The target is a K-box domain-containing protein from Saliceae.

Target sequence: MLDDGVHAMLVKEIAQKNCELRHMRGEDLQELTWEELQKLEKSVEGSLRRIVEEKGEKGIKEINALKTKGEQLVEENQRLKQQVMDLSAGQRRLLEPDKSSDSLVTNISSMSSADPRQDYDSSCAFLKLGLPFPD

Starting binder sequence: NKLLKLAAGGDSDTMDIIIIALENLLDRVRELKRAHKSGDSDKLKIAIENYTEAAEVFFAVAN

In silico complex, binder last:
């Protein structure tokens, strides 16, 4: 909306100038001095420069926003992975200590759970085959 | 300096269309200046007509 307003204002300013030239007659060659033509050229150059700069700034802002969003998604993914690893470690401890009811010692024996909670290929940890996966 | 733009668009495509029209208008101003400096009234008349047409195009696409 605001961007449309800026474009419309620039257009109207230039169009008014051009309409004035037209309205003064297509044959008003003498009405425009060299100085007036130079002013007209500068005005058109300025309008062009401004809109090109605005387009570039919009593009850069959009790229930066996408980069920031991507960084946020990567961080969230890492956080979620850490949460899953933490849950798996807690789940394993719960299963081994109380399940064994042997009180903890068992997590050492570990059903071959050489699964370091660290990497947490929790898919394997969710293997309910011998381990009571919640379901 | 032709942009390969589909005029379908959001704001960016609209800006591209306006930029093209302004570039054309600027070229016409420069031709108008050269014709004015030359003192050739036929060239000046043609340059004024070409500028007016470019201005109409610019006004039409920017509105």
């Amino acid at each position: 909306m605001l961007d449309d307003g800026v474009h419309a204002m620039l257009v109207k300013e230039i169009a008014q100038k051009n309409c004035e030239l037209r309205h003064m007659r297509g044959e008003d060659l003498q009405e425009l001095t060299w100085e007036e033509l130079q002013k007209l050229e500068k005005s058109v150059e300025g309008s062009l420069r401004r809109i090109v700069e605005e387009k570039g700034e919009k593009g850069i802002k959009e790229i930066n926003a996408l980069k920031t969003k991507g960084e946020q998604l990567v961080e969230e993914n890492q956080r979620l992975k850490q949460q899953v690893m933490d849950l798996s470690a807690g789940q394993r401890r719960l299963l081994e200590p109380d399940k064994s009811s042997d009180s903890l010692v068992t997590n050492i024996s570990s059903m071959s759970s050489a699964d370091p909670r660290q990497d947490y290929d929790s898919s394997c940890a969710f293997l309910k085959l011998g381990l009571p996966f919640p379901d | 300096n032709k942009l390969l733009k589909l005029a379908a668009g959001g704001d960016s495509d609209t800006m591209d269309i306006i930029i093209i029209a302004l570039e054309n208008l600027l070229d016409r101003v420069r031709e108008l200046k050269r014709a004015h400096k030359s003192g050739d009234s036929d060239k000046l008349k043609i340059a004024i007509e070409n500028y007016t047409e470019a201005a109409e195009v610019f006004f039409a696409v920017a509105n």

The structures and binding effects here are all model predictions, so experiments could tell a different story.

## Variant 1: M15F and L44V

We begin with the starting binder as our template, the best design so far. With M15F and L44V, its predicted affinity is similar, so the template stays. On the binder's second helix, M15 lies against target I51, K55 and K58. Phenylalanine keeps both lysines and trades I51 for E54, so another large hydrophobic side chain seems acceptable. Binder position 44 has no lasting contact either way.

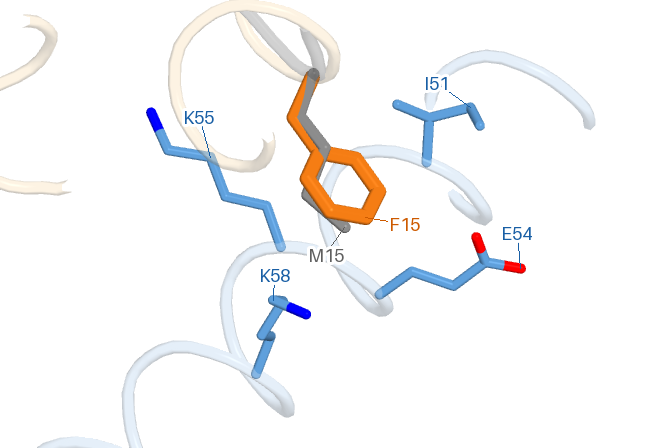
M15F near target I51, E54, K55 and K58, with the old binder overlaid on the new pose; old side chains are gray, new ones orange and target residues blue. In every panel, a dashed line is a polar contact in that particular model; the text goes by what most predictions agree on, which may be fewer bonds.

## Variant 2: L22F and L44V

If the binder is given L22F and L44V, it is expected to bind worse, and we keep neither. Binder L22 normally rests against target S47 and L48, but this variant has no reliable placement. Since L44V was just tolerated, suspicion falls on the phenylalanine, whose rigid ring may not fit where leucine does.

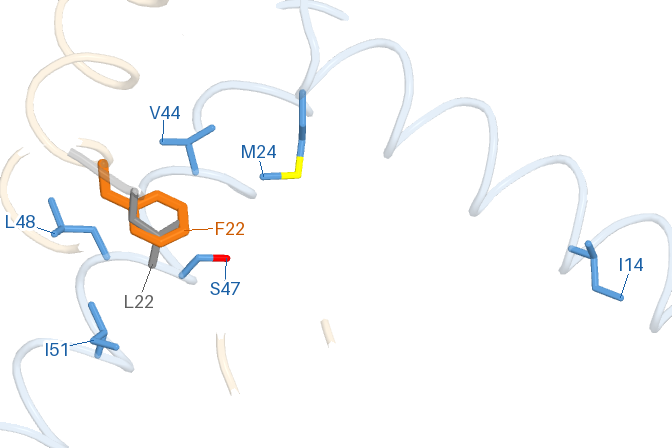
L22F with target V44, S47, L48 and I51.

## Variant 3: I48V and F58L

The predicted effect of I48V and F58L is negative, so the template stands. Both sit on the binder's third helix. V48 keeps isoleucine's contact with target L29 and adds R25, while L58 reaches target I14, where phenylalanine had no steady partner. Binder M15, however, loses target I51. These contacts don't clearly explain the decline.

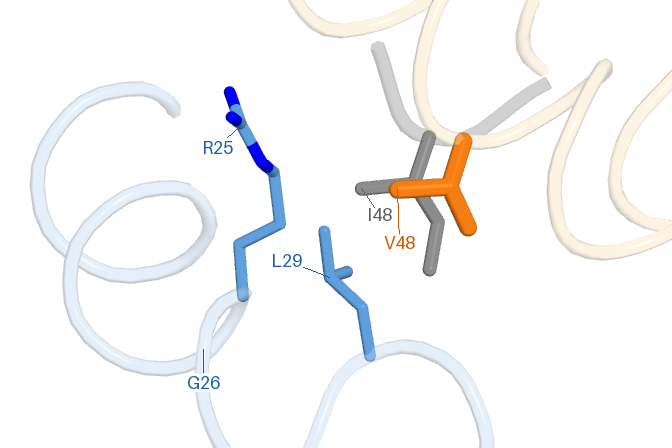
I48V with target R25, G26 and L29.

## Variant 4: I19Y and Y51V

The I19Y and Y51V variant is predicted to bind about as strongly, and we set it aside. Binder Y19 covers the same hydrophobic patch as isoleucine, target L48, I51 and V52, suggesting room for a ring. The smaller V51 moves from target L40 to L29. Elsewhere, gains such as a salt bridge from binder D13 to target K58 may balance losses such as binder E23's contact with target L48.

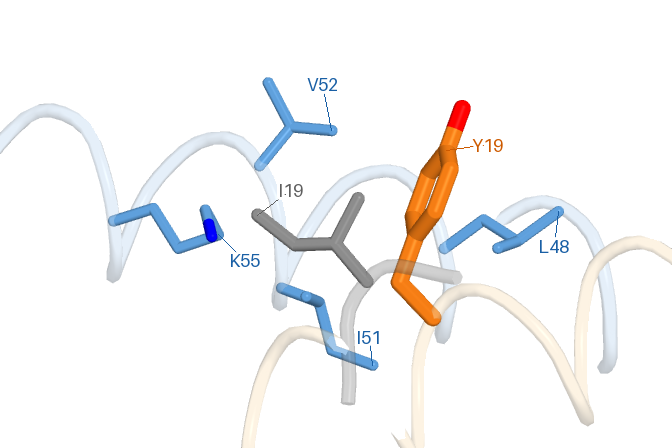
I19Y with target L48, I51, V52 and K55.

## Variant 5: K33W and F59M

Combining K33W with F59M is likely a wash in the model, and the template is unchanged. Binder K33 touches target W34 and forms a salt bridge with E41; tryptophan keeps only W34. The pose shifts, and binder M59 meets target A15, where phenylalanine had no lasting contact. The salt bridge appears dispensable here, though new contacts may be compensating.

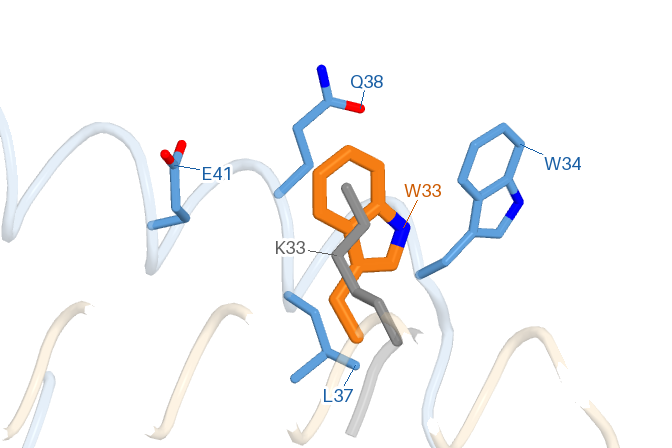
K33W with target W34, L37, Q38 and E41.

## Variant 6: V29A and T52V

Next come V29A and T52V, with a predicted gain in affinity, and this becomes the template. Binder V29 touched target L40 and E41; alanine keeps only E41. On the third helix, V52 meets target G26, a contact threonine lacked. Binder R30, K33 and H36 also add contacts with target E41, Q38 and T33, respectively.

Perhaps the smaller alanine lets the helices settle closer, or valine offers a better nonpolar surface against glycine. We can't separate the two.

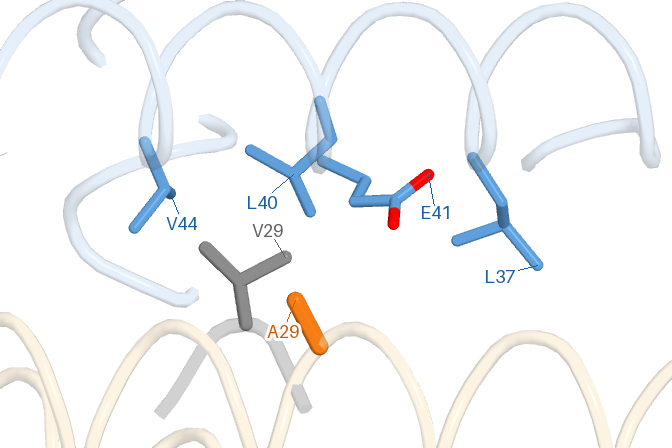
V29A with target L37, L40, E41 and V44.

## Variant 7: E23M and Y51M

For E23M with Y51M, computed affinity is close to the new template's, and neither is adopted. Binder M23 touches target L48, as glutamate did. In this template, binder Y51 hydrogen-bonds to the backbone of target M24 and contacts M24, G26, L29 and L40. Methionine, lacking the hydroxyl, loses that bond and touches L21 and L40 in a shifted pose. New contacts with target I14, N18 and L21 may make up the difference.

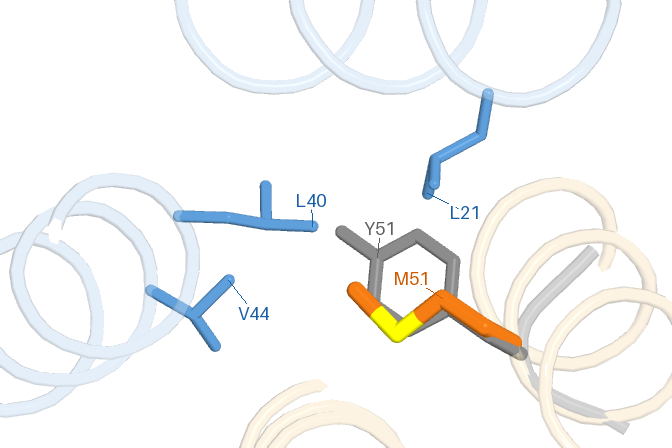
Y51M with target L21, L40 and V44, the old binder overlaid on the new pose.

## Variant 8: L22F and E23M

Give the binder L22F and E23M, and it is expected to bind far worse, so both are dropped. Binder F22 still touches target S47 and L48, and M23 still touches L48, so the contacts alone don't explain it. But both variants containing L22F have now declined, each with a partner tolerated elsewhere. That suggests a poor fit for the ring.

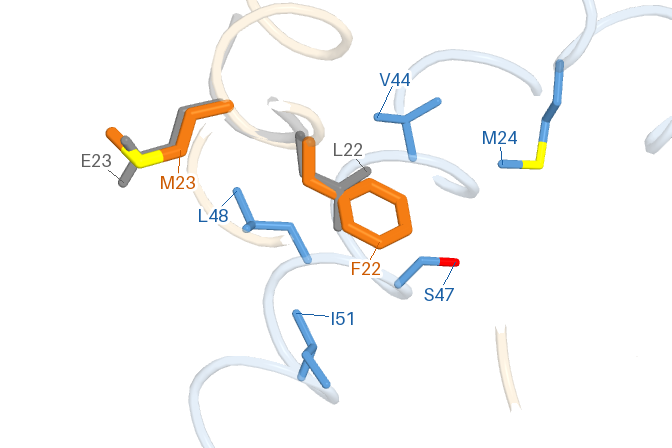
L22F and E23M with target V44, S47, L48 and I51.

## Variant 9: D16Y and K33D

The modelled effect of D16Y and K33D is strongly negative, and we keep the template. The model can't place this binder with confidence. Binder D16 had a salt bridge with target K55, and binder K33 had one with target E41. Tyrosine can't form the first, and aspartate would put a negative charge beside E41. Since tryptophan was tolerated at 33, repulsion or the loss of D16 seems likelier than a need for lysine.

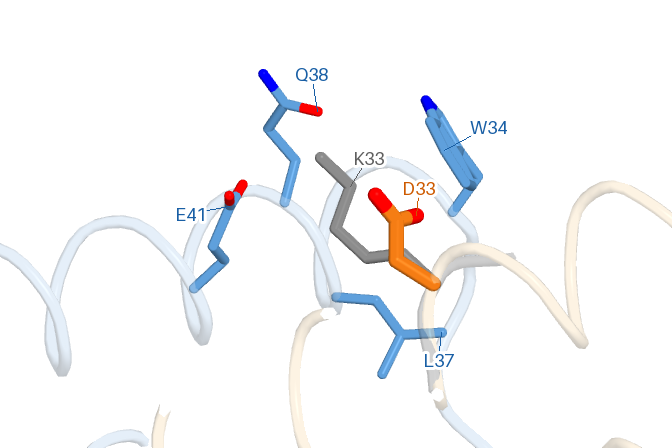
K33D with target W34, L37, Q38 and E41, the variant overlaid on the template's pose.

## Variant 10: D16A and R30Q

The D16A and R30Q variant is predicted to bind much less strongly, and it too is discarded. Again, no dependable pose emerges. Neutral side chains replace two salt-bridging residues, binder D16 opposite target K55 and binder R30 opposite target E41. D16 is the common thread with the previous variant, but it never changes alone, so its importance remains an inference.

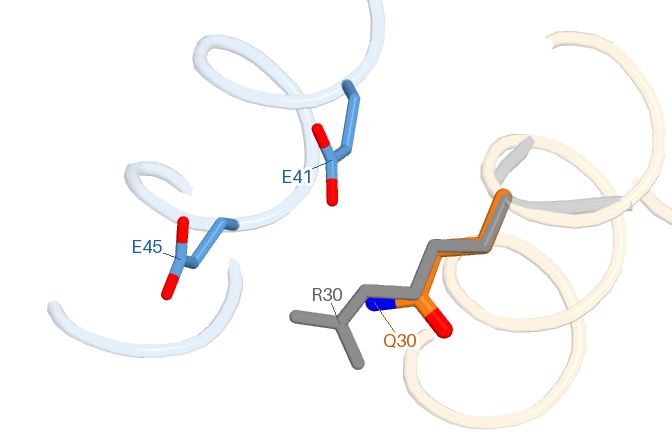
R30Q with target E41 and E45, the variant overlaid on the template's pose.

## Variant 11: E23M and L44H

E23M with L44H is a predicted improvement, and we carry both forward. Binder M23 keeps the contact with target L48, and methionine is a more natural neighbor for leucine than charged glutamate. Binder H44 reaches the polar target Q30, where leucine had no steady partner, while binder H36 loses target T33. E23M brought no gain in its earlier pairings, so histidine may matter, but neither is isolated.

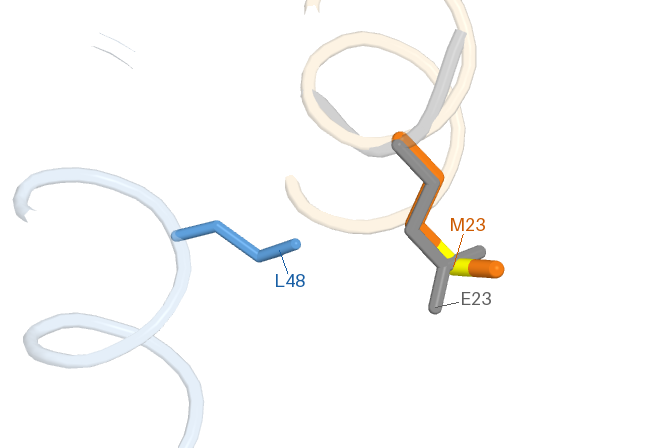
E23M with target L48.

## Variant 12: L25I and Y51W

With L25I and Y51W, we see a large loss in predicted affinity, and the template holds. Binder I25 keeps leucine's contact with target V44. Binder W51 loses tyrosine's backbone hydrogen bond and sits against target L21 and L40. The pose shifts, and contacts with target R25, G26 and S47 disappear.

Methionine lost the same bond with little net effect, so tryptophan's bulk is a better suspect. Isoleucine's branching close to the helix backbone could also contribute.

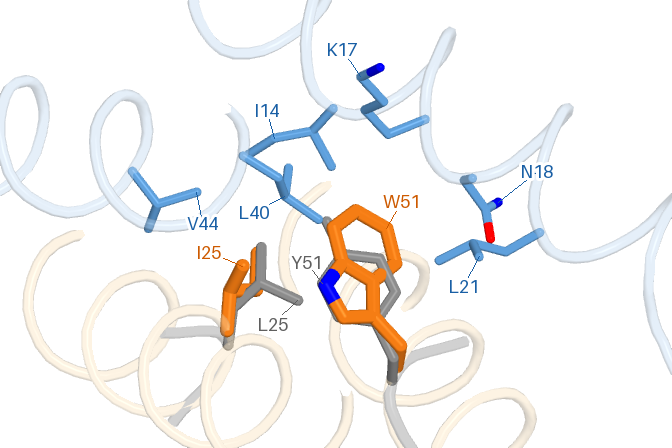
Y51W and L25I with target I14, L21, L40 and V44, the old binder overlaid on the new pose.

## Variant 13: H36F and F58Y

For H36F with F58Y, computed affinity is higher, giving us a new template. Binder H36 hydrogen-bonded to the backbone of target L32 and touched W34 and L37. Phenylalanine gives up the bond but keeps both hydrophobic neighbors, which plausibly suit its nonpolar ring. Binder position 58 only grazes target M24 before and after, so the contacts point toward F36 without proving it. Binder H44 also loses target Q30.

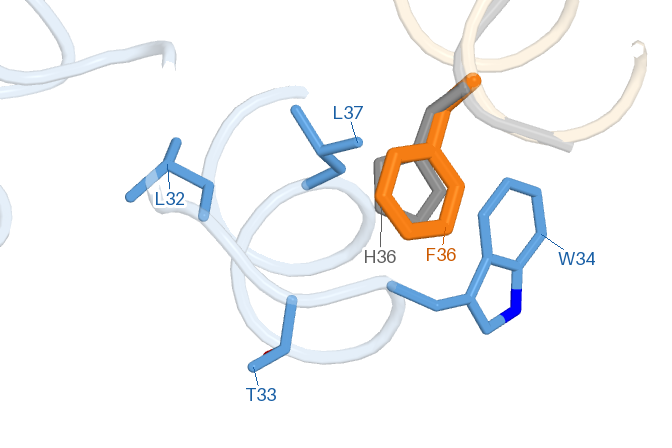
H36F with target L32, T33, W34 and L37.

## Variant 14: M15A and Y58F

If the binder is given M15A and Y58F, it is expected to bind worse, so we keep the template. Binder M15 lay along target E54, K55 and K58, whose long side chains offer nonpolar stretches. Alanine holds none of them, whereas phenylalanine earlier reached all three, suggesting that size matters. Restored binder F58 still just brushes target M24, though a cost from the reversal can't be excluded.

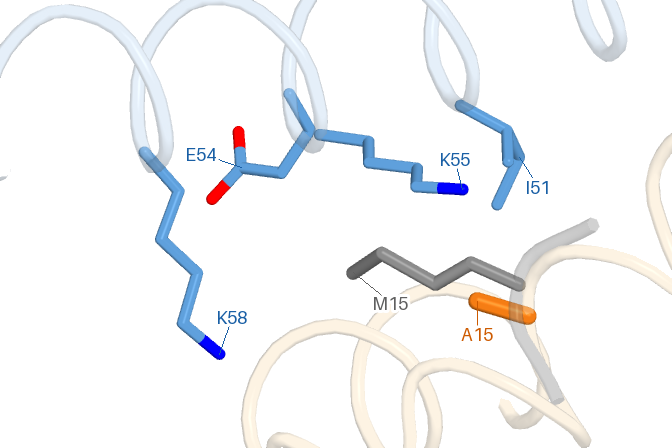
M15A with target I51, E54, K55 and K58.

## Variant 15: K2Q and L32I

The predicted effect of K2Q and L32I is neutral, and neither is retained. Binder position 2, in a loop near the start of the chain, has no lasting target contact with either residue. On the second helix, binder I32 touches target L37 just as leucine did, so this contact seems to tolerate a change in branching.

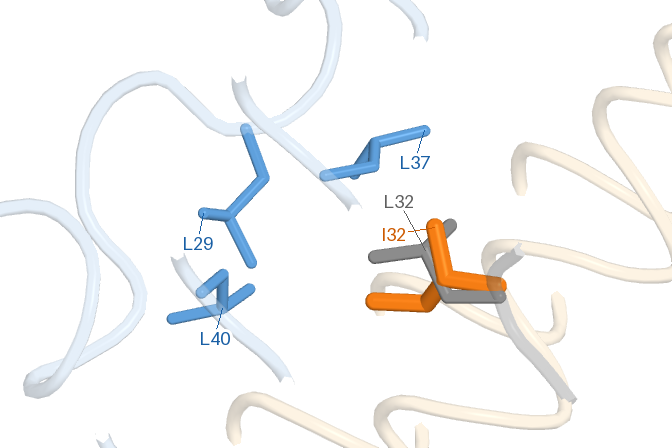
L32I with target L29, L37 and L40.

## Variant 16: K5M and F59V

The K5M and F59V variant is expected to bind about as strongly, leaving the template in place. Position 5, on the binder's first helix, stays clear of steady contact. Binder F59 touched target M24 and R25; the smaller valine keeps only R25. Binder Y58 now sits against M24, perhaps covering for the missing ring.

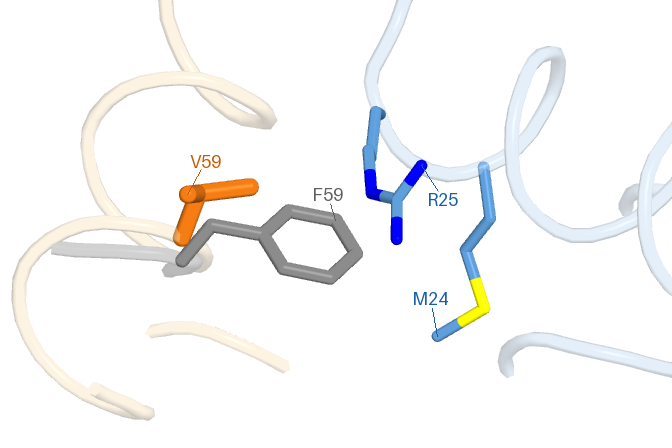
F59V with target M24 and R25.

## Variant 17: L4Q and L32E

L4Q with L32E is a wash by prediction, and we pass over it. Binder position 4 has no steady partner before or after. Binder E32 keeps leucine's contact with target L37 despite its charge. Perhaps its nonpolar stem supplies the contact while its carboxylate stays in water.

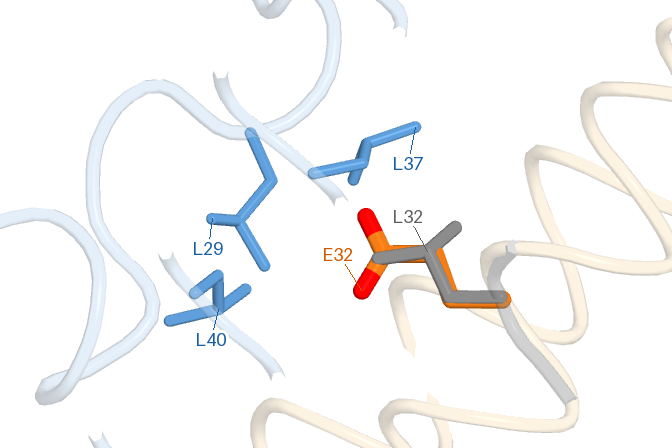
L32E with target L29, L37 and L40.

## Variant 18: L4K and A8R

Finally, L4K and A8R give essentially no change in predicted affinity, and the template remains. Both add positive charge to the binder's first helix, but neither position holds a target contact before or after, which probably explains the indifference.

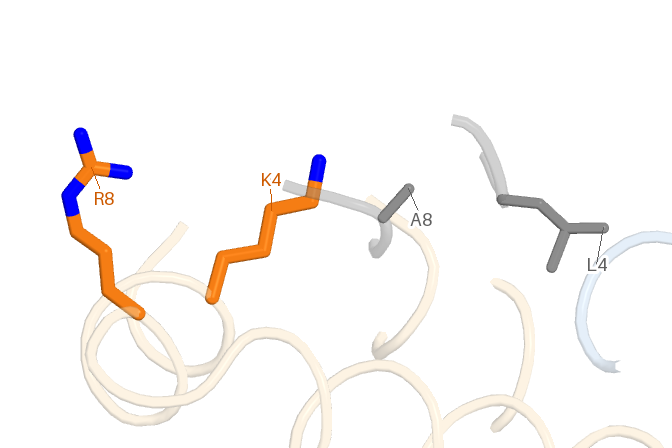
L4K and A8R, the old binder overlaid on the new pose, with no target residue close enough to draw.

## What this target wants

The best design is variant 13, carrying E23M, V29A, H36F, L44H, T52V and F58Y. It is predicted to bind far better than the start, with a confidently modelled interface.

Final binder sequence: NKLLKLAAGGDSDTMDIIIIALMNLLDRARELKRAFKSGDSDKHKIAIENYVEAAEVYFAVAN

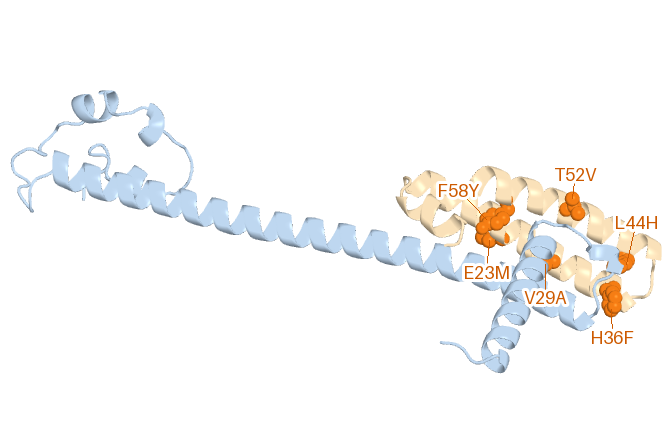
The final complex, with the target pale blue, the binder pale orange and side chains that differ from the start as orange spheres.

The predictions favor a largely hydrophobic face on the binder's second helix. That means a large side chain at 15 against target E54, K55 and K58, and nonpolar residues at 19, 22 and 23 around target L48, with leucine preferred at 22. Binder L25 and L26 cover target V44. Small A29 beside target E41, and aromatic F36 against target W34 and L37, each arrive in a favorable pair.

They also favor complementary charges: binder D16 opposite target K55, and binder R30 and K33 opposite target E41. On the third helix, binder I48, Y51, V52, A55 and F59 engage the target stretch from M24 to Q30. Binder positions 32 and 59, and those sampled near the start of the chain, look permissive.

The predictions argue against phenylalanine at binder position 22, alanine at 15, tryptophan at 51, an acid at 33, and removing the charges at 16 and 30. Because every substitution comes with a partner, these preferences are inferred from pairs.